# Editing an antibody Fv against a nuclear transport factor 2 family protein

The target was a nuclear transport factor 2 family protein from Gammaproteobacteria.

Target sequence: MKQTTSQCSDFSTITAVVQGYFEGLYHGDVAKLSGLFHQDAWLKAPGVRRSLAEWLLDVDQRPTPFEQGSAFAFEILAIDLVQDQAMVKVKCPLFDFNYVDFLGLLKEQGQWRIVNKMYSDIAQTRQ

Starting Fv, with VH and VL each numbered sequentially: VH: EVQLVESGGGLVQPGRSLRLSCTASGFTFSNSRMSWVRQAPGKGLEWVAEIRYPTDSSHTEYAESVKGRFTISRDDSKSIVYLQMNSLRTEDTALYYCTRRDYDFSYSEYEPREFGEVWGKGTTVTVSS VL: DIQMTQSPSSVSASVGDRVTITCRASQSVSFFLNWYQQKPGKAPKLLIYAASFLASGVPSRFSGSGSGTDFTLTISSLQPEDFASYFCQQKYNFTSTFGGGTKVEME

Folding the sequences together gives this model.
């Protein structure tokens, strides 16, 4: 394995970015979320394409999971790291939804940022 | 229909206090962020203060020009936002607007919502000796 | 804190003209930039939010662009009702600031 020390540092950094994403969602912290995402990031689901700007306005406007008294129950399920790109699978319970996200991250100019969020609600947990 | 009505403006001497009220109707007040924005005669707009949803433990913010003198608060049972203005100065003379975003937010990541704002007509504060 | 520099401070224009107003932030505000229209004696009206999205009921001749520090409001073909003052607003880090305004006047 090449660059073992660099790869361990990258796993730690990616983990920190994703933990920040969970905290940003939980507290509705759009400034934090904006700093973790690339400006060109898109949020996608079947039939859904949302720009970062459009999504963060909803986050900013709605009551937060913290305000609703929700449990902080986000989890990293997997991290796949390939040099300067990563895919992170996360469990993301949010309000009455039980999302699983695939987060695409890129390292550009020494910084890891989320450039893609794909998501699906595990509907059976809502019912 | 969303409406915001400001009241409590008037003529006051420097160093005195005044409390503005903004009465809201036509929306779920407890889910809303509320702000005050002022405009001095012939001048531009200046954001003054904001209060967030009431269960958020750190929910007020102030412009540097009013920090320590003004306090924003809310009474959710009456759907009113207040601006307590202490130690008033002549430079606080302005038309004070109450604002609220007019939107139908969604908890679902599948449904984006249209964004809009509602402004009151304002209440005039004149600080003069 | 974050300063918003708006230019020009005024512009004289005729009906049908294309008008461009710019706003520059002292540091990045990402896309958290709104544009407002204000007519004399009236409250401001939101035109553009998140740098480029039209507010409900705003005519399509208005458009916004930019991100980070440099933002533009464009009126593609000025109408008589568009003679007004225009303001940008940033709301990036829990606080907010407005630009100094641009008055669009009939030539």
């Amino acid at each position: 394995m090449k660059q073992t020390t660099s790869q361990c540092s990258d796993f730690s950094t990616i983990t920190a970015v994703v933990q920040g994403y969970f905290e940003g969602l939980y507290h509705g912290d759009v400034a934090k979320l904006s700093g973790l995402f690339h400006q060109d990031a898109w949020l996608k689901a079947p039939g859904v394409r949302r720009s970062l700007a459009e999504w963060l306005l909803d986050v900013d406007q709605r009551p937060t999971p913290f305000e609703q008294g929700s449990a902080f129950a986000f989890e990293i399920l997997a991290i796949d790291l390939v040099q300067d790109q990563a895919m992170v699978k996360v469990k993301c319970p949010l309000f009455d939804f039980n999302y699983v996200d695939f987060l695409g991250l890129l390292k550009e100019q020494g910084q890891w940022r989320i450039v893609n969020k794909m998501y699906s609600d595990i509907a059976q947990t809502r019912q | 229909e969303v409406q915001l009505v400001e009241s409590g403006g008037g003529l006051v001497q420097p160093g005195r206090s005044l409390r503005l009220s903004c009465t809201a109707s036509g929306f779920t007040f407890s889910n809303s962020r509320m702000s005050w924005v002022r405009q001095a005669p012939g001048k531009g707009l200046e954001w003054v203060a904001e209060i967030r949803y009431p269960t958020d433990s750190s929910h007020t913010e102030y412009a540097e020009s009013v920090k320590g003198r003004f306090t924003i608060s809310r009474d959710d049972s009456k759907s009113i936002v207040y601006l307590q203005m202490n130690s008033l100065r002549t430079e606080d003379t302005a038309l004070y607007y109450c604002t609220r975003r007019d939107y139908d937010f969604s908890y679902s990541e599948y449904e984006p919502r249209e964004f809009g704002e509602v402004w009151g007509k304002g209440t005039t504060v004149t600080v003069s000796s | 804190d974050i300063q918003m520099t708006q230019s020009p401070s005024s512009v004289s224009a005729s009906v049908g003209d294309r008008v461009t107003i710019t706003c520059r932030a002292s540091q990045s505000v990402s896309f958290f930039l709104n544009w407002y229209q204000q007519k004399p004696g009236k409250a401001p009206k939101l035109l553009i939010y998140a740098a480029s999205f039209l507010a409900s009921g705003v005519p399509s001749r208005f458009s916004g662009s930019g991100s980070g520090t440099d933002f533009t409001l464009t009126i593609s073909s000025l109408q008589p009702e568009d003679f007004a003052s225009y303001f940008c607003q940033q709301k990036y880090n829990f606080t907010s600031t407005f630009g100094g305004g641009t008055k669009v006047e009939m030539e």

All structures and binding effects described here were predicted by computer, not measured in a laboratory.

## Round 1: VL F32W

VL F32, in CDR-L1, rested against target V30 and L56. Changing it to tryptophan was predicted to destabilize the complex greatly relative to the starting design, which remained the baseline. No reliable binding geometry emerged, but the larger ring may have been too bulky for this hydrophobic patch.

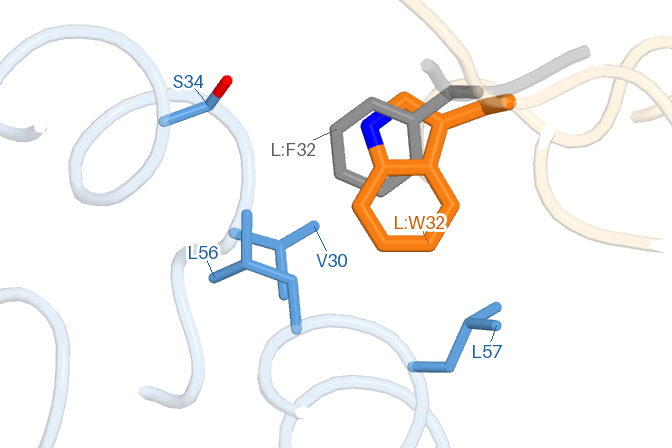
VL F32W near target V30, S34, L56 and L57, with the old side chain in gray, the new one in orange and target residues in blue. The close-ups each come from a single predicted structure, whose polar contacts are dashed; the text goes by what most predictions agree on, which may be fewer bonds.

## Round 2: VH F105L + VL F53N

VH F105, in CDR-H3, lay against target R62 and P63, while VL F53, in CDR-L2, only grazed target S51, A53 and E54. With leucine and asparagine in their places, predicted binding was reduced, and the pair was dropped. The new contacts were uncertain. Losing aromatic surface may have mattered, though neither edit was tested alone.

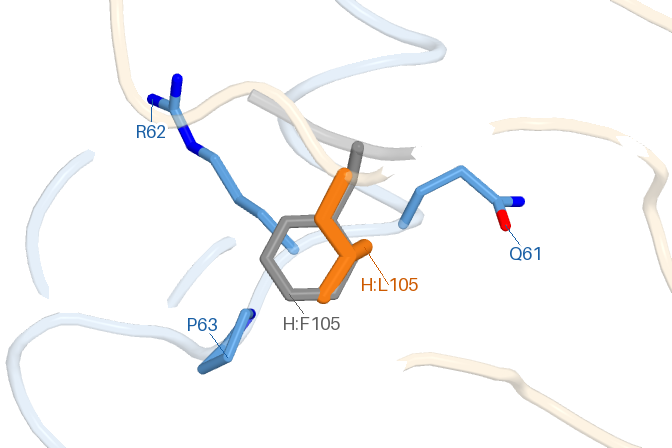
VH F105L beside target Q61, R62 and P63.

## Round 3: VL F31D

Aspartate replaced VL F31, a CDR-L1 residue that covered target L52, A53 and L56. The result was a large predicted loss, so the baseline stood. The variant could not be placed with confidence. Plausibly, a small charged group that favors water was a poor substitute for a ring on this nonpolar surface.

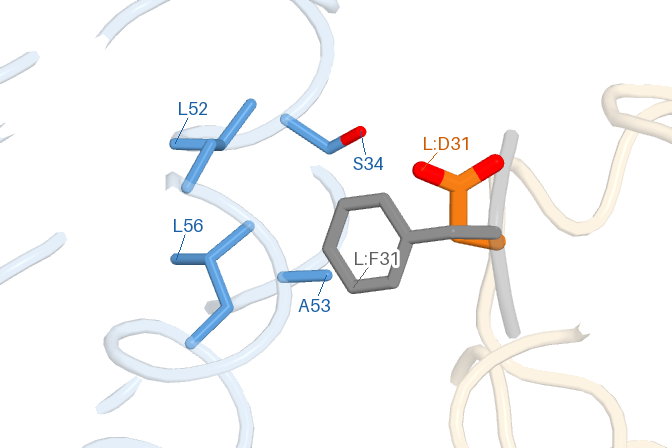
VL F31D with target S34, L52, A53 and L56.

## Round 4: VH Y107L

VH Y107, in CDR-H3, touched target P63, Q68 and F95 and hydrogen-bonded to Q68. Leucine left predicted binding essentially unchanged and was not adopted. It retained only the contact with target F95, suggesting that hydrophobic packing there mattered more than the hydrogen bond.

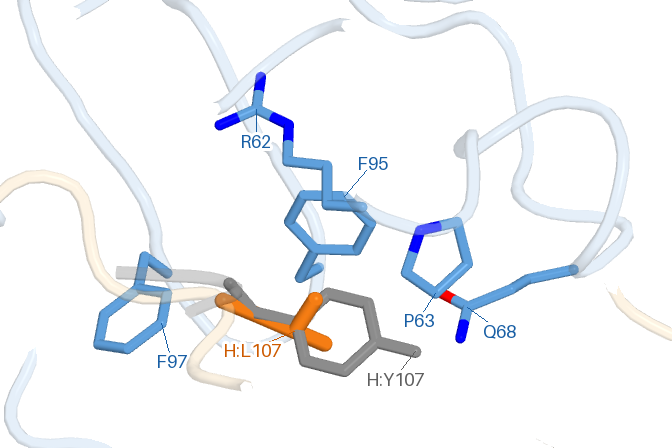
VH Y107L among target R62, P63, Q68, F95 and F97.

## Round 5: VL N93G

This edit removed the side chain of VL N93, in CDR-L3, which brushed target A31. It was expected to have little effect on affinity, and the baseline was retained. Glycine made no persistent target contact, and there had probably been little to lose.

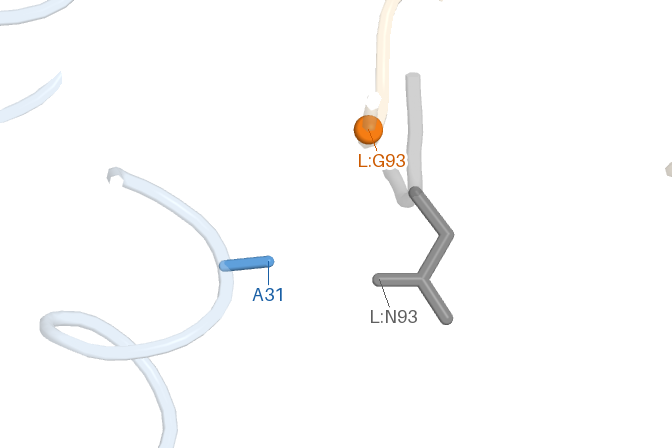
VL N93G next to target A31.

## Round 6: VH R52L + VH D56N

Both CDR-H2 residues faced target E67: VH R52 formed a salt bridge with it, while VH D56 pressed a like charge against it. Neutralizing both was expected to reduce affinity, and neither edit was kept. The modelled complex was too uncertain to interpret. Losing the salt bridge may have outweighed any relief of repulsion, but the effects could not be separated.

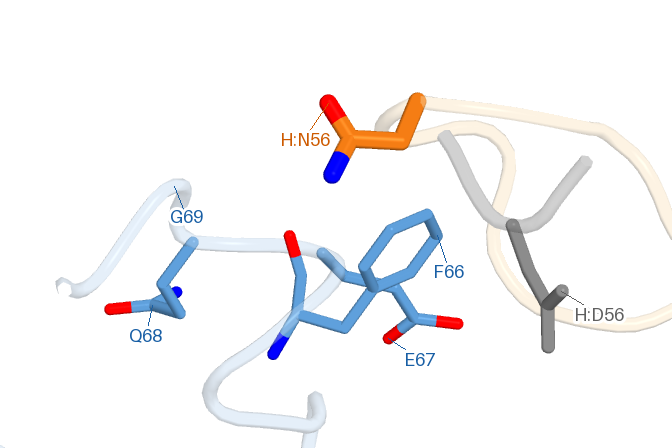
VH D56N, overlaid on the baseline's pose, near target F66, E67, Q68 and G69.

## Round 7: VH F105P

Proline replaced the VH F105 ring that lay on target R62 and P63. Predicted binding stayed about level, so phenylalanine remained.

Proline touched target Q61 and R62. Elsewhere, VH Y53 gained contact with target R62, and VH E109 a salt bridge to target K117. Meanwhile, VH Y103 lost its packing against target Q61, and VH Y107 let go of target Q68. These shifts may have offset one another.

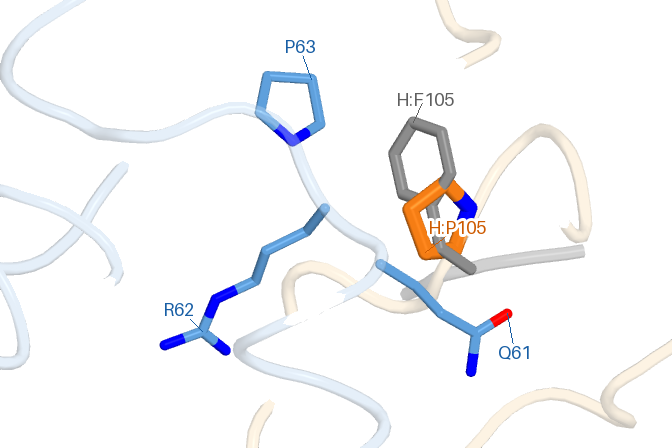
VH F105P beside target Q61, R62 and P63.

## Round 8: VH E109L + VL N93I

VH E109, in CDR-H3, formed salt bridges with target R50 and R62 and a hydrogen bond with W55. It also had backbone hydrogen bonds to target R50, Y99 and Y119, and nestled against those tyrosines. VL N93 only skimmed target A31.

Introducing leucine and isoleucine was predicted to destabilize the complex severely, and the pair was discarded. No dependable pose was found. Since VL position 93 had tolerated glycine, the likelier cause was removing the charge that paired with the target arginines, although the isoleucine could have contributed.

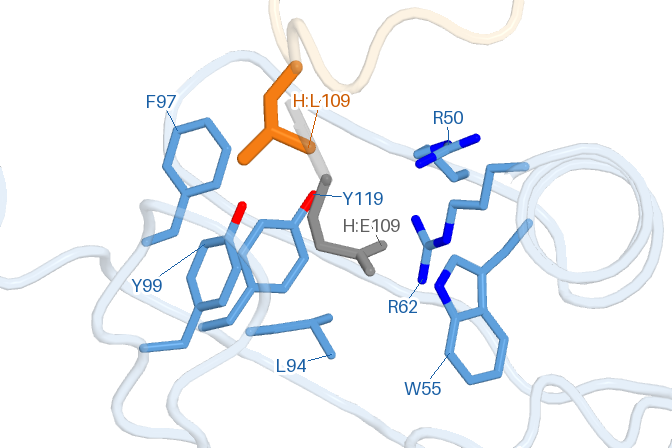
VH E109L, overlaid on the baseline's pose, among target R50, W55, R62, Y99 and Y119.

## Round 9: VH F105W + VL F94Y

These edits enlarged VH F105, which sat on target R62 and P63, and added a hydroxyl to VL F94, a CDR-L3 residue in marginal contact with target D29. There was no clear predicted gain or loss, and the baseline held.

Tryptophan kept the old contacts and reached target Q61, while VH Y110 gained packing against target Y99. VL Y94 had no lasting target contact. The added packing thus brought no evident net benefit.

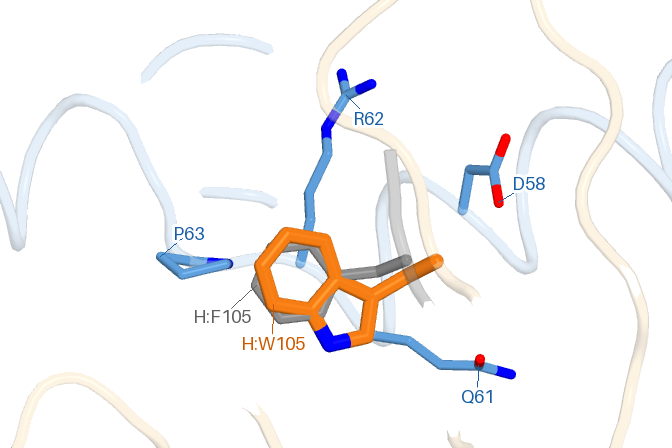
VH F105W with target D58, Q61, R62 and P63.

## Round 10: VH S57M

VH S57, in CDR-H2, had no stable contact with the target. With methionine there, predicted binding was about the same, and the edit was set aside. The longer side chain reached target F66, but that contact may have been too peripheral to repay the cost of ordering a flexible residue.

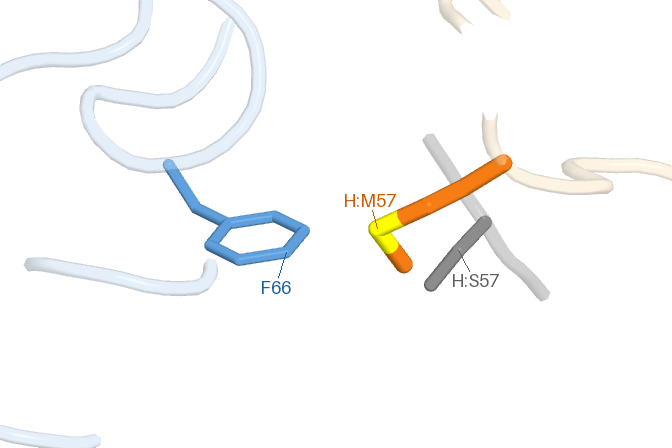
VH S57M next to target F66.

## Round 11: VH R33K + VH Y53F

VH R33, in CDR-H1, formed a salt bridge with target D60, and VH Y53, in CDR-H2, lightly touched target P63 and E67. Together, lysine and phenylalanine were expected to enhance affinity, and this variant became the baseline.

VH K33 kept the salt bridge, hydrogen-bonded to the backbone of target D60 and touched Q61. VH F53 settled against target Q61, R62 and P63. Removing the hydroxyl may have let the ring sit closer, and lysine may have fitted its site better, but neither edit could be credited alone.

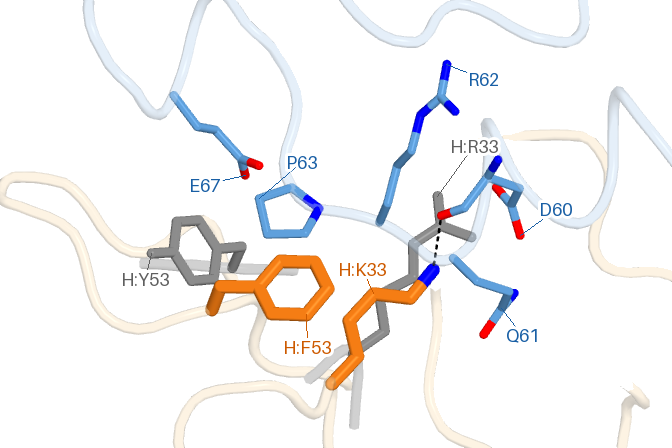
VH R33K + VH Y53F with target D60, Q61, R62, P63 and E67.

## Round 12: VH F53I + VH S108Y

Isoleucine replaced the new VH F53 on target Q61, R62 and P63, and tyrosine replaced VH S108, a CDR-H3 residue against target F97. Predicted binding fell sharply, so the round 11 baseline stayed. The variant's placement was unresolved. A branched side chain may have matched the surface less well than a flat ring, tyrosine may have crowded target F97, or both.

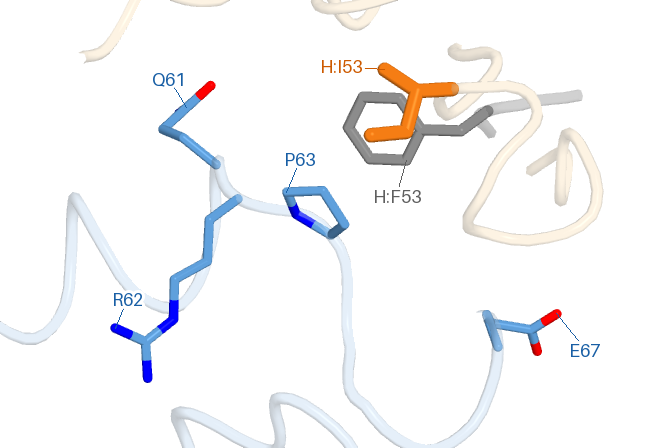
VH F53I near target Q61, R62, P63 and E67.

## Round 13: VH F115Y

VH F115, in CDR-H3, leaned on target L57 and Q61. Tyrosine brought a large predicted gain and joined the baseline. It kept the contact with target Q61 but not L57, and showed no new hydrogen bond to the target, so the contacts did not explain the gain.

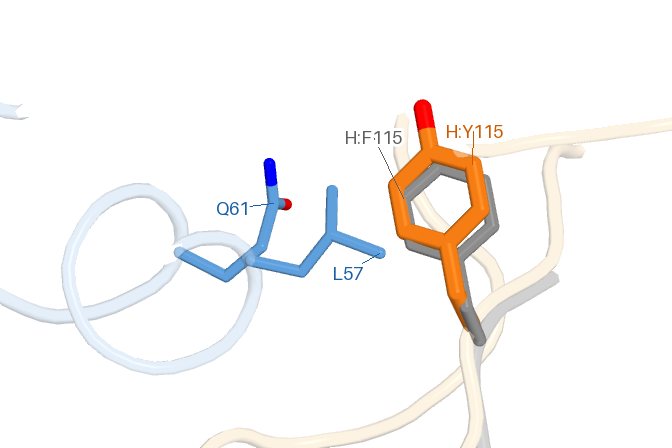
VH F115Y beside target L57 and Q61.

## Round 14: VH D56P

In this baseline, VH D56 no longer touched the target consistently. Proline there was predicted to destabilize the complex and was rejected.

It made no steady contact either, but other residues shifted. VH T55 gained a hydrogen bond to the backbone of target E67, VH S57 met target F66, and VH R101 formed a salt bridge with target D60. However, VH R52 lost its hydrogen bond to the backbone of target R62. Proline's rigidity may have reshaped CDR-H2 at a cost that the new contacts did not cover.

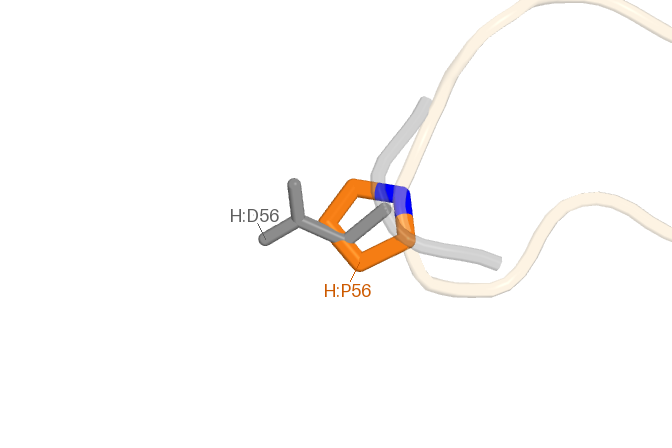
VH D56P, with no target residue close enough to be drawn.

## Final design: VH R33K + VH Y53F + VH F115Y

The best design was the round 13 baseline. Its interface was modelled with confidence, and its predicted binding was greatly improved over the start.

Final sequence: VH: EVQLVESGGGLVQPGRSLRLSCTASGFTFSNSKMSWVRQAPGKGLEWVAEIRFPTDSSHTEYAESVKGRFTISRDDSKSIVYLQMNSLRTEDTALYYCTRRDYDFSYSEYEPREYGEVWGKGTTVTVSS VL: DIQMTQSPSSVSASVGDRVTITCRASQSVSFFLNWYQQKPGKAPKLLIYAASFLASGVPSRFSGSGSGTDFTLTISSLQPEDFASYFCQQKYNFTSTFGGGTKVEME

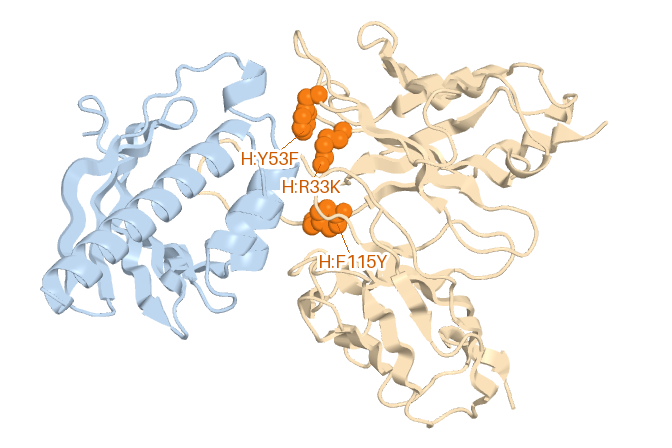
The final complex, with the target in pale blue, the binder in pale orange and the side chains that differ from the start as orange spheres.

## What the predictions favored

In CDR-H3, the predictions favored keeping glutamate at VH 109, paired with target R50 and R62. Its neighbors were a small VH S108 against target F97 and the untested VH Y110 against target Y119 and D121. In CDR-L1, they favored phenylalanine at VL 31 and 32, over the nonpolar patch of target V30, L52, A53 and L56.

Along target D60 to E67, the preferred combination was lysine at VH 33 and arginine at VH 52 facing the acids, with phenylalanine at VH 53 and tyrosine at VH 115 around Q61. VH 57, 105 and 107 and VL 93 tolerated some substitutions without predicted benefit.

The predictions argued against an acid at VL 31, a larger ring at VL 32 and proline at VH 56. Paired edits also cast suspicion on removing the charge at VH 52 or 109, losing the ring at VH 53 or VL 53, and adding bulk at VH 108.